Interface mutations in an antibody Fv against the small acid-soluble spore protein Tlp

Target, Tlp from Alkalicoccobacillus (possibly one domain of it): MANPDNRTDNAQKIKEIINHTEQKINETEHFIAAHGDEMDDHDKQDITDKNKRRETSINSLRHEIEDES
Starting antibody Fv, heavy chain (HC) and light chain (LC): VH: QVQLVQSGAEVKETGESLNISCKVSGNIFKDDVISWVRQMPGNGLEWMGRIVPENSVTNYRPSFQGHVTISADKSTSTAYLQWRSLKASDTAMYYCARSILVETRRRILYGPILIWGQGTMVTVSS VL: EIVMTQSPLTLPVTPGAPASISCRSSQSLVDRYGLTFLDWYLQKPGQSPQLLIYLVSSRYSGVPDRFSGSGSGTDFTLKISRVEAEDVGVYYCMQNGNLPDFGQGTRLEIK

A model of the two together, with the target as the first chain:
């Protein structure tokens, strides 16, 4: 039997990273929604582009844990 | 859900050193700001300083500069508050807390202090 | 350093009644790009602080809509339209500029 602590720990750590990254997306989206009219368009674009990269990272991490469940 | 778990309560004597910790679950400290906040017995909240663990940039409230050290270890996702020599006036509850760091071409923004640890009580006797 | 002054320091309230907490800063909290960095926190008895309102008026996720924030420049207000027993605790304003500063706190009590 494979060491279940190592496999469980890796999958759990990845899920926590996904959760934390999703929280960052939500925080910055709420920030833009609440006060976007007061922000420079370049600042909003930079935040939006960062969130697209976060979404890509989340997708990659989700695929990674599919094989470890 | 992200959690900040702090080290346990400490009972120390004046002049001793101390290192208390704040572990952030499932995080590699990307785009994070970790602040430390003091609450002396019966008193309000007092911001002490922060670290951006990604690049180790720290900022201190001037009254704490030189008395405490804030640091972080990215490999363990842990932030630290350290004293070389404790005073009786260091008796307080200490919170770590997380904000998001927002960097754009033009500016650096610190998000609201959103997620708080459970607190570490430090008691310093003479 | 920006001095944040709250009033009242103790606020006894009948359940169901409205409550209002004032926060005044020693200088403007508006940055050069137009954002106003004023946040509100609640510390319930025996608990860590929790975010209620950020950027003057934005409710954090899960905060009931009976909480509202308003103000500009140096004068800010947190309002609770209908106080409930779970709202008991100490309320702090905080300026969240370069180096944050908390107000001294307002203890909300049920009378």
């Amino acid at each position: 039997m494979a060491n279940p602590d190592n496999r469980t720990d890796n999958a759990q750590k990845i899920k926590e990273i996904i959760n934390h990254t999703e929280q960052k997306i939500n925080e910055t989206e709420h920030f833009i929604a609440a006060h976007g009219d007061e922000m420079d368009d370049h600042d909003k674009q930079d935040i939006t582009d960062k969130n697209k990269r976060r979404e890509t990272s989340i997708n990659s991490l989700r695929h990674e844990i599919e094989d470890e469940s | 859900q992200v959690q900040l778990v702090q080290s346990g309560a400490e009972v120390k004597e004046t002049g001793e050193s101390l290192n208390i910790s704040c572990k952030v679950s499932g995080n590699i400290f990307k785009d994070d700001v970790i602040s430390w906040v003091r609450q002396m017995p019966g008193n309000g909240l007092e911001w002490m300083g922060r670290i951006v663990p990604e690049n180790s940039v720290t900022n201190y409230r001037p009254s704490f500069q030189g008395h405490v050290t804030i640091s972080a270890d990215k490999s363990t996702s842990t932030a630290y508050l350290q004293w070389r020599s404790l005073k009786a006036s260091d008796t307080a509850m200490y919170y770590c807390a997380r904000s998001i760091l927002v960097e754009t071409r033009r500016r650096i923004l610190y998000g609201p202090i959103l997620i708080w640890g459970q607190g570490t009580m430090v008691t310093v006797s003479s | 350093e920006i001095v944040m002054t709250q009033s009242p320091l103790t606020l006894p309230v009948t359940p169901g009644a409205p409550a209002s907490i004032s926060c005044r800063s020693s200088q403007s909290l508006v940055d050069r790009y137009g954002l106003t960095f004023l946040d509100w926190y609640l510390q319930k008895p025996g608990q860590s602080p929790q975010l209620l309102i950020y950027l003057v008026s934005s409710r954090y996720s899960g905060v009931p809509d009976r909480f509202s924030g308003s103000g500009s420049g140096t004068d800010f207000t947190l309002k609770i339209s209908r106080v409930e027993a779970e709202d008991v605790g100490v309320y702090y304003c905080m300026q969240n500029g370069n180096l944050p500063d908390f107000g001294q706190g307002t203890r909300l009590e049920i009378k």

Tlp belongs to the small acid-soluble proteins of bacterial spores. The modelled site lies mainly on its helices, from Lys13 to Arg54, with a loop at Glu38 to Asp40. It combines a greasy patch around Phe31, Ala34 and Ile47, an acidic stretch (Asp40, Asp43, Asp46) and basic residues (Lys24, Lys50, Arg54). In the starting model, HC Asp31 pairs with target Lys50 and Arg54, HC arginines 105, 106 and 107 face the acidic stretch, and LC Leu35 and Leu55 cover Phe31 and His35. Residues are numbered sequentially along each chain. All structures and effects here are computed from models of the interface; none is measured. Each mutant is compared with the template, the best design so far, which at first is the starting Fv.

Mutant 1. The mutation is S58K in LC CDR2. In the template, Ser58 hydrogen-bonds to target His35. With S58K in place, predicted binding is weaker than for the template, which stays unchanged. The model does not settle on a reliable placement for the mutant, so there are no new contacts to read. A likely reason is size and charge: lysine is much bulkier than serine and brings a positive charge to a spot beside a histidine.

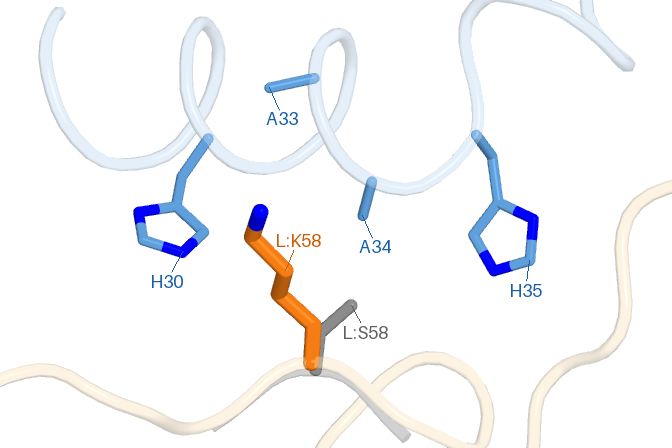
Close-up of LC S58K near target His30, Ala33, Ala34 and His35, with the old side chain in gray, the new one in orange and the target's residues in blue. In every panel, a dashed line is a polar contact in that particular model; a bond that most other predictions lack is treated as absent in the text.

Mutant 2. The mutation is L109F in HC CDR3, where Leu109 packs against target Phe31. Applied to the template, L109F is predicted to favor binding, and it is carried forward into a new template. Phe109 still packs against Phe31, while LC Leu35 gives up its contact with His35. The gain probably reflects the larger, aromatic side chain, which suits an aromatic partner.

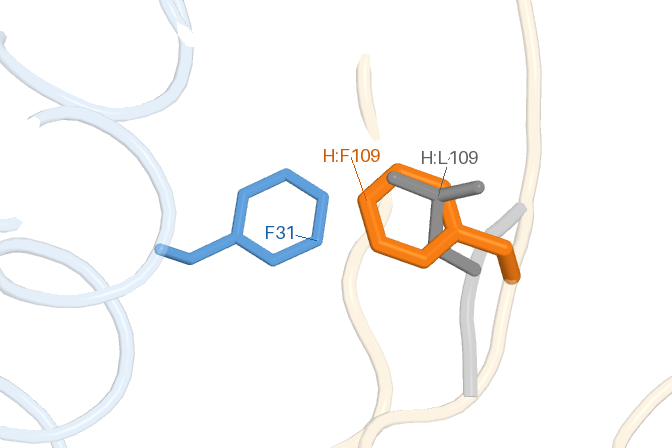
Close-up of HC L109F and target Phe31.

Mutant 3. Three mutations are combined: I28S and K30T in HC CDR1, and L35M in LC CDR1. In the template, Ile28 has no steady contact with the target, Lys30 hydrogen-bonds to Lys24 through its backbone, and LC Leu35 packs on Phe31. Carrying I28S, K30T and L35M, the binder is predicted to bind worse than the template, which is kept. Thr30 retains the backbone bond, and Ser28 only grazes His20 and Lys24. LC Met35 leaves Phe31 for light contact with His35, Glu38 and Met39, and LC Ser58 loses its bond to His35. Thinner contact around Phe31 and His35 may explain the drop, but the three mutations cannot be separated.

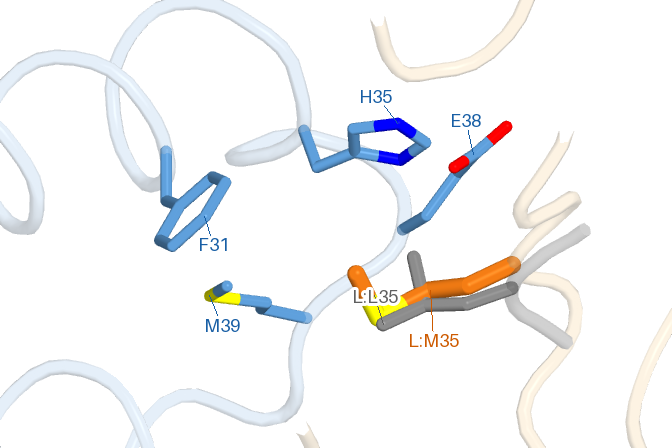
Close-up of LC L35M with target Phe31, His35, Glu38 and Met39.

Mutant 4. This mutant joins N27F in HC CDR1, I115Q in HC CDR3 and L35G in LC CDR1. Asn27 lightly touches target Ile17 and His20, Ile115 lightly touches Gln23, and LC Leu35 packs on Phe31. Relative to the template, the trio seems, in the computation, to disfavor complex formation strongly, and it is not retained. The model offers no trustworthy arrangement, so contacts cannot be compared. Glycine has no side chain with which to cover Phe31, which may contribute, though the share of each mutation is unknown.

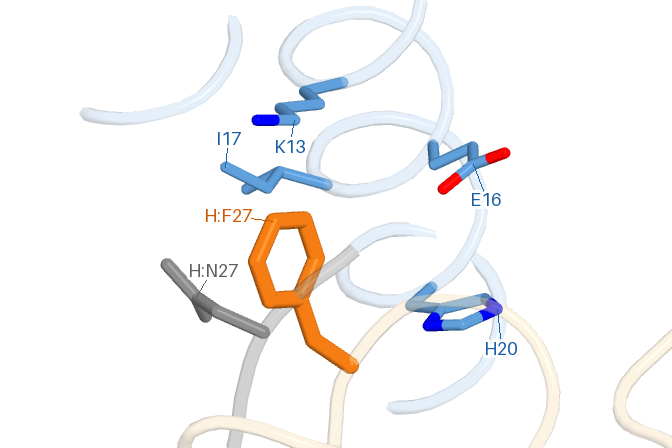
Close-up of HC N27F near target Lys13, Glu16, Ile17 and His20.

Mutant 5. The mutations are D31Y in HC CDR1, T104F in HC CDR3 and R59K in LC CDR2. Asp31 forms salt bridges with target Lys50 and Arg54. Thr104 hydrogen-bonds to Asp43 and packs on Asp43, Asp46 and Ile47. LC Arg59 makes no steady contact. With D31Y, T104F and R59K in place, predicted binding is far weaker than for the template, which remains as it was. Again the placement is unreliable. One plausible factor is that tyrosine lacks the negative charge that answers Lys50 and Arg54, but the combination does not isolate it.

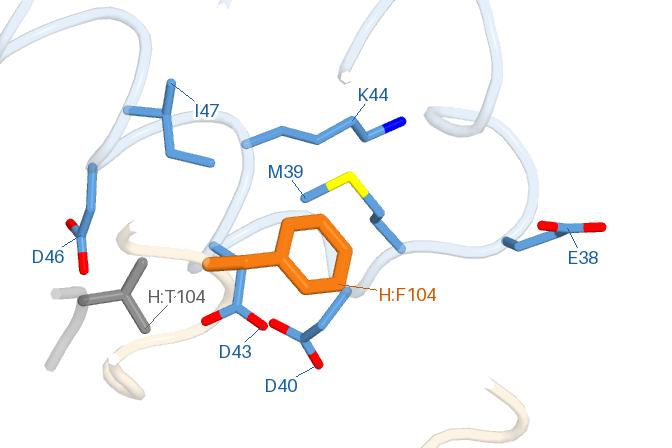
Close-up of HC T104F, with the variant laid onto the earlier design's pose, near target Glu38, Met39, Asp40, Asp43, Lys44, Asp46 and Ile47.

Mutant 6. The mutation is G26S in HC CDR1, where the backbone of Gly26 hydrogen-bonds to target Glu16. Applied to the template, G26S is predicted to disfavor binding, and glycine stays. Ser26 packs on Glu16 and His20 and hydrogen-bonds to His20, so the local contacts look richer, not poorer. Elsewhere, HC Lys30 comes close to target Lys50. Repulsion between these like charges may offset the gain, but the contacts do not fully explain the result.

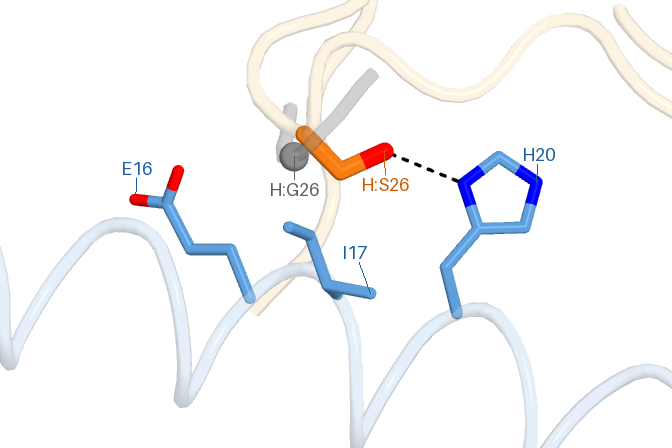
Close-up of HC G26S with target Glu16, Ile17 and His20.

Mutant 7. I28S in HC CDR1 is combined with L35M in LC CDR1 and L55T in LC CDR2. Ile28 has no steady contact, LC Leu35 packs on target Phe31, and LC Leu55 packs on Phe31 and His35. Carrying I28S, L35M and L55T, the binder is predicted to bind better than the template, and all three enter the new template. Met35 now packs on His35, Glu38 and Met39, and Thr55 on Ala34 and His35. HC Phe109 adds Asp43, LC Phe37 adds His35, and the backbone of LC Thr36 bonds to Glu38. HC Arg105 loses His42, and LC Ser58 loses His35. Met35 may help through its long, flexible side chain, yet mutant 3 carries the same I28S and L35M and ranks worse, so the benefit depends on the company they keep.

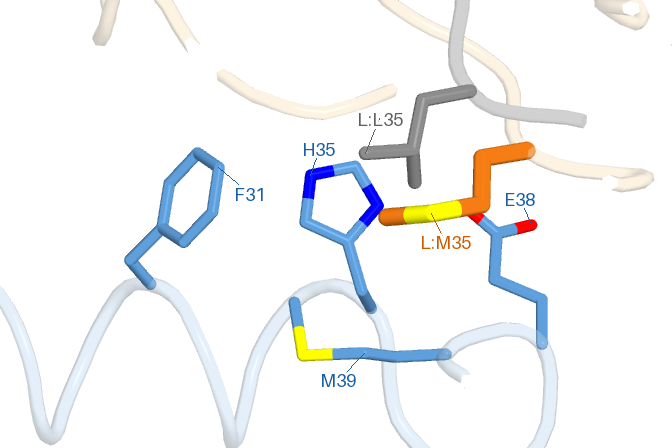
Close-up of LC L35M, here alongside I28S and L55T, with target Phe31, His35, Glu38 and Met39.

Mutant 8. The mutations are R107V and L114M in HC CDR3 and F37W in LC CDR1. Arg107 makes slight contact with target Asp43, Leu114 packs on Glu27, and LC Phe37 packs on Phe31 and His35. Relative to the template, this set seems, by prediction, to disfavor complex formation strongly; the template stands. Val107 and Met114 keep their predecessors' contacts, but Trp37 keeps only Phe31. LC Thr55 gains a hydrogen bond to His35, while contacts from HC Phe109 to Asp43 and from LC Met35 and Thr36 to Glu38 disappear. The bulk of tryptophan may disturb its neighbors, although the mutations are not tested apart.

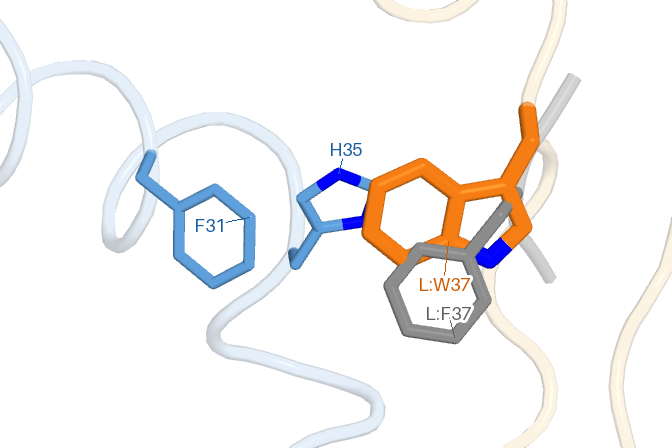
Close-up of LC F37W with target Phe31 and His35.

Mutant 9. The mutation is K30T in HC CDR1, where Lys30 hydrogen-bonds to target Lys24 through its backbone. With K30T in place, predicted binding is about the same as for the template, and lysine is kept. Thr30 makes the same backbone bond. This bond does not rely on the side chain, which probably explains why the exchange matters little.

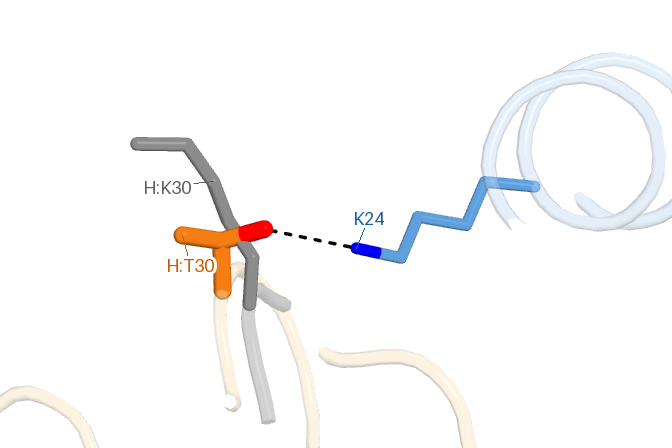
Close-up of HC K30T and target Lys24.

Mutant 10. The mutation is I100E in HC CDR3, where Ile100 packs on target Lys24 and Thr28. Applied to the template, I100E is predicted to disfavor binding strongly, and isoleucine stays. No dependable pose emerges, so any pairing of the new acid with Lys24 remains unseen. The likely cause is the swap of a greasy side chain for a charged one at a packed position, with the acidic Glu27 of the target nearby.

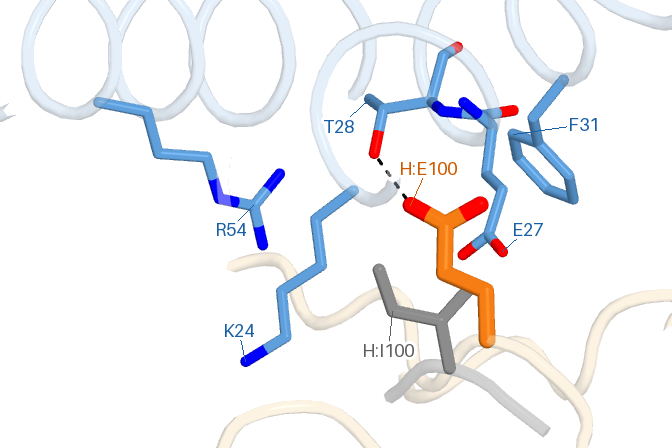
Close-up of HC I100E near target Lys24, Glu27, Thr28, Phe31 and Arg54.

Mutant 11. Three mutations fall in HC CDR3: R105K, R106G and F109L. Arg105 forms a salt bridge with target Asp46, packs on it and also bonds to it through its backbone. Arg106 packs on and pairs with Asp40 and Asp43, and Phe109 packs on Phe31 and Asp43. Carrying R105K, R106G and F109L, the binder is predicted to bind far worse than the template, which is unchanged. The model is too uncertain to show replacement contacts. Glycine at 106 removes a positive charge facing two acids, a probable but not isolated cause.

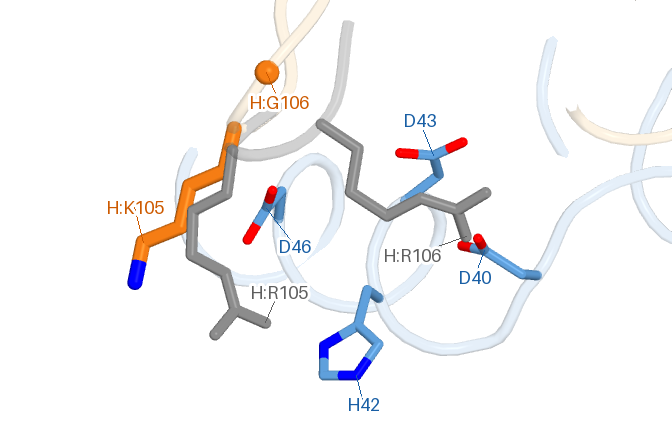
Close-up of HC R105K and R106G with target Asp40, His42, Asp43 and Asp46.

Mutant 12. This mutant carries D31T in HC CDR1, R105H in HC CDR3 and Y54W in the LC framework. Asp31 pairs with target Lys50 and Arg54, Arg105 with Asp46, and LC Tyr54 packs on His30 and Ala34. Relative to the template, the set seems, in the model, to disfavor complex formation strongly, and it is dropped. The binder sits differently on the target: Thr31 merely grazes Asp37, and His105 packs on Asn51, Lys52 and Glu55, with a hydrogen bond to Glu55. Trp54 keeps both of tyrosine's contacts. Losing the salt bridges of Asp31 and Arg105 may free the binder to shift.

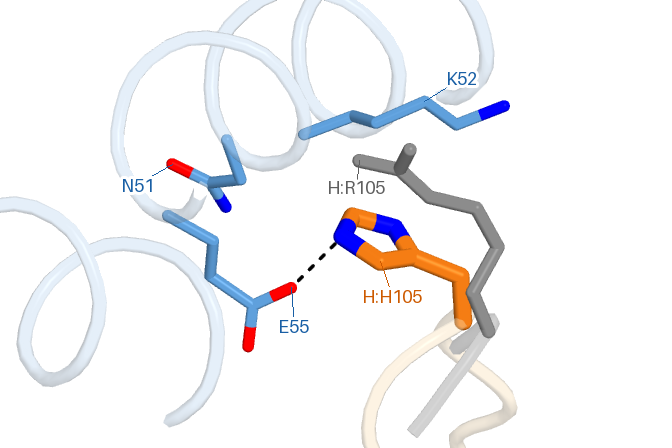
Close-up of HC R105H, with the old binder laid onto the new pose, near target Asn51, Lys52 and Glu55.

Mutant 13. The mutations are V102L in HC CDR3, Y54H in the LC framework and S58A in LC CDR2. Val102 packs on target Phe31 and Ile47, LC Tyr54 on His30 and Ala34, and LC Ser58 lightly touches Ala34. With V102L, Y54H and S58A in place, predicted binding is about the same as for the template, which is retained. Leu102 adds Thr28, HC Phe109 adds Ile47, His54 loses Ala34, and Ala58 behaves like serine. Leucine preserves the greasy character of position 102, consistent with the small net effect.

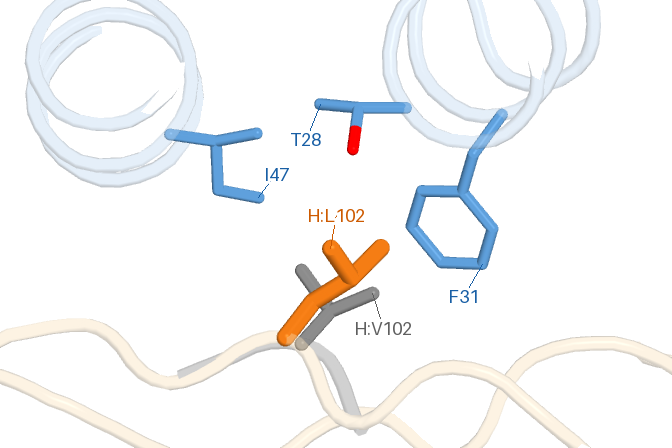
Close-up of HC V102L with target Thr28, Phe31 and Ile47.

Mutant 14. I100V and F109T in HC CDR3 are joined by Y54W in the LC framework. Ile100 packs on target Lys24 and Thr28, Phe109 on Phe31 and Asp43, and LC Tyr54 on His30 and Ala34. Applied to the template, the trio is predicted to disfavor binding strongly and is not adopted. Val100 keeps its contacts and adds Glu27, Thr109 keeps only Phe31, and Trp54 packs on His30 and Phe31 and hydrogen-bonds to His30. HC Asp32 and Arg98 gain contacts with His20 and Gln23, while LC Thr36 loses Glu38. The gains do not explain the large drop; replacing aromatic Phe109 with small, polar threonine may.

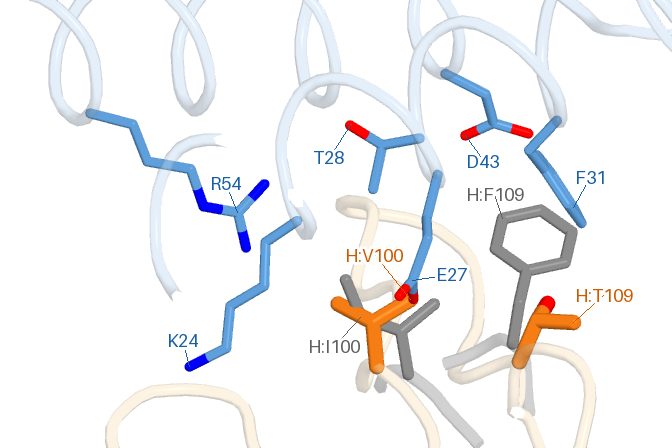
Close-up of HC I100V and F109T with target Lys24, Glu27, Thr28, Phe31, Asp43 and Arg54.

Mutant 15. The mutations are I100P and R105K in HC CDR3 and T55L in LC CDR2. Ile100 packs on target Lys24 and Thr28, Arg105 holds Asp46 by salt bridge and backbone bond, and LC Thr55 packs on Ala34 and His35. Carrying I100P, R105K and T55L, the binder is predicted to bind far worse than the template, which stays. The computed pose is not reliable enough to show new contacts. Proline's rigidity may reshape the loop, but the other two mutations could contribute as well.

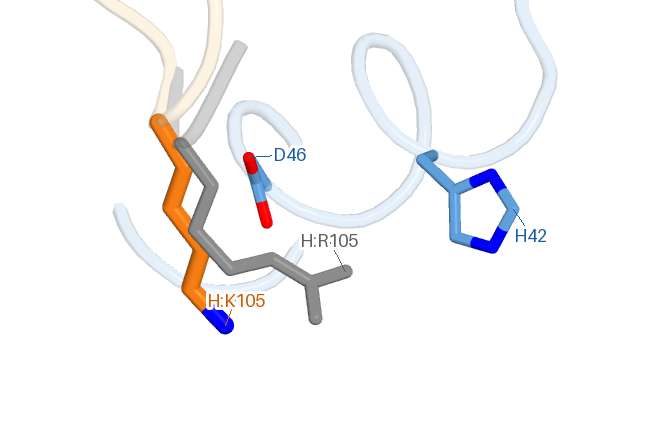
Close-up of HC R105K with target His42 and Asp46.

Mutant 16. The mutations, all in HC, are G26S and F29L in CDR1 and V102I in CDR3. In this template the backbone of Gly26 hydrogen-bonds to target His20, Phe29 has no steady contact, and Val102 packs on Phe31 and Ile47. Relative to the template, the set seems, by prediction, to favor complex formation, and all three mutations are carried forward. Ser26 bonds to His20 through its side chain, Leu29 stays clear of the target, and Ile102 adds Thr28. The larger greasy surface of isoleucine may help, but Leu102 gains the same contact in mutant 13 without a net benefit, so the cause stays open.

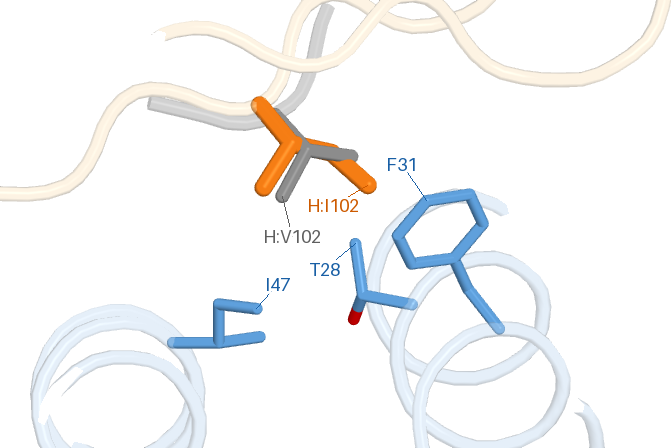
Close-up of HC V102I with target Thr28, Phe31 and Ile47.

Mutant 16 is the best design overall, with predicted binding far stronger than that of the starting Fv. It carries G26S, I28S, F29L, V102I and L109F in HC, and L35M and L55T in LC.

Final design, HC and LC: VH: QVQLVQSGAEVKETGESLNISCKVSSNSLKDDVISWVRQMPGNGLEWMGRIVPENSVTNYRPSFQGHVTISADKSTSTAYLQWRSLKASDTAMYYCARSILIETRRRIFYGPILIWGQGTMVTVSS VL: EIVMTQSPLTLPVTPGAPASISCRSSQSLVDRYGMTFLDWYLQKPGQSPQLLIYTVSSRYSGVPDRFSGSGSGTDFTLKISRVEAEDVGVYYCMQNGNLPDFGQGTRLEIK

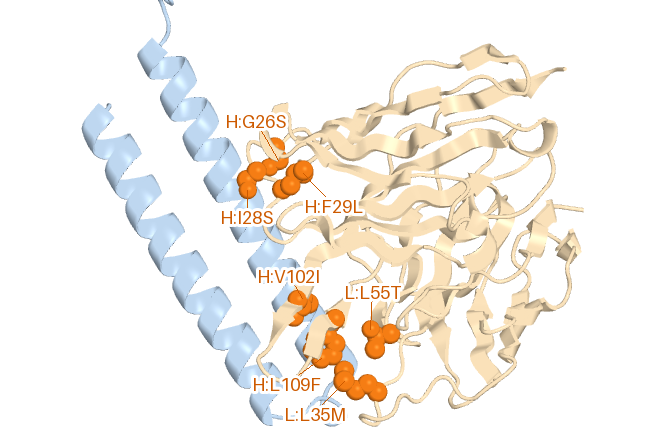
The whole final complex, with the target in pale blue, the binder in pale orange and the side chains that differ from the start shown as orange spheres.

For this target, the predictions favor a greasy center framed by matched charges. The clearest evidence comes from single mutations. HC 109 favors phenylalanine over leucine against Phe31, and HC 100 should stay greasy, since glutamate there is strongly disfavored. At HC 102, valine, leucine and isoleucine all appear workable, with isoleucine in the best design.

Around this center, the models favor an acid at HC 31 for Lys50 and Arg54, and arginines at HC 105 and 106 for Asp40, Asp43 and Asp46. Every mutant that changes these residues ranks far worse, even when lysine preserves the charge at 105, but always alongside other mutations, so their individual weight is uncertain. HC 30 tolerates lysine or threonine, as its backbone makes the bond.

On the light chain, methionine at 35 and threonine at 55 work together in the best design, facing Ala34, His35, Glu38 and Met39; methionine without Thr55 does not show the same benefit. Position 58 is best kept small and uncharged. Serine at HC 26 is unfavorable alone but acceptable beside F29L and V102I, a reminder that a mutation's value depends on its background. The predictions advise against charge in the greasy center, loss of charge opposite the acidic stretch, and judging a mutation by its number of contacts alone.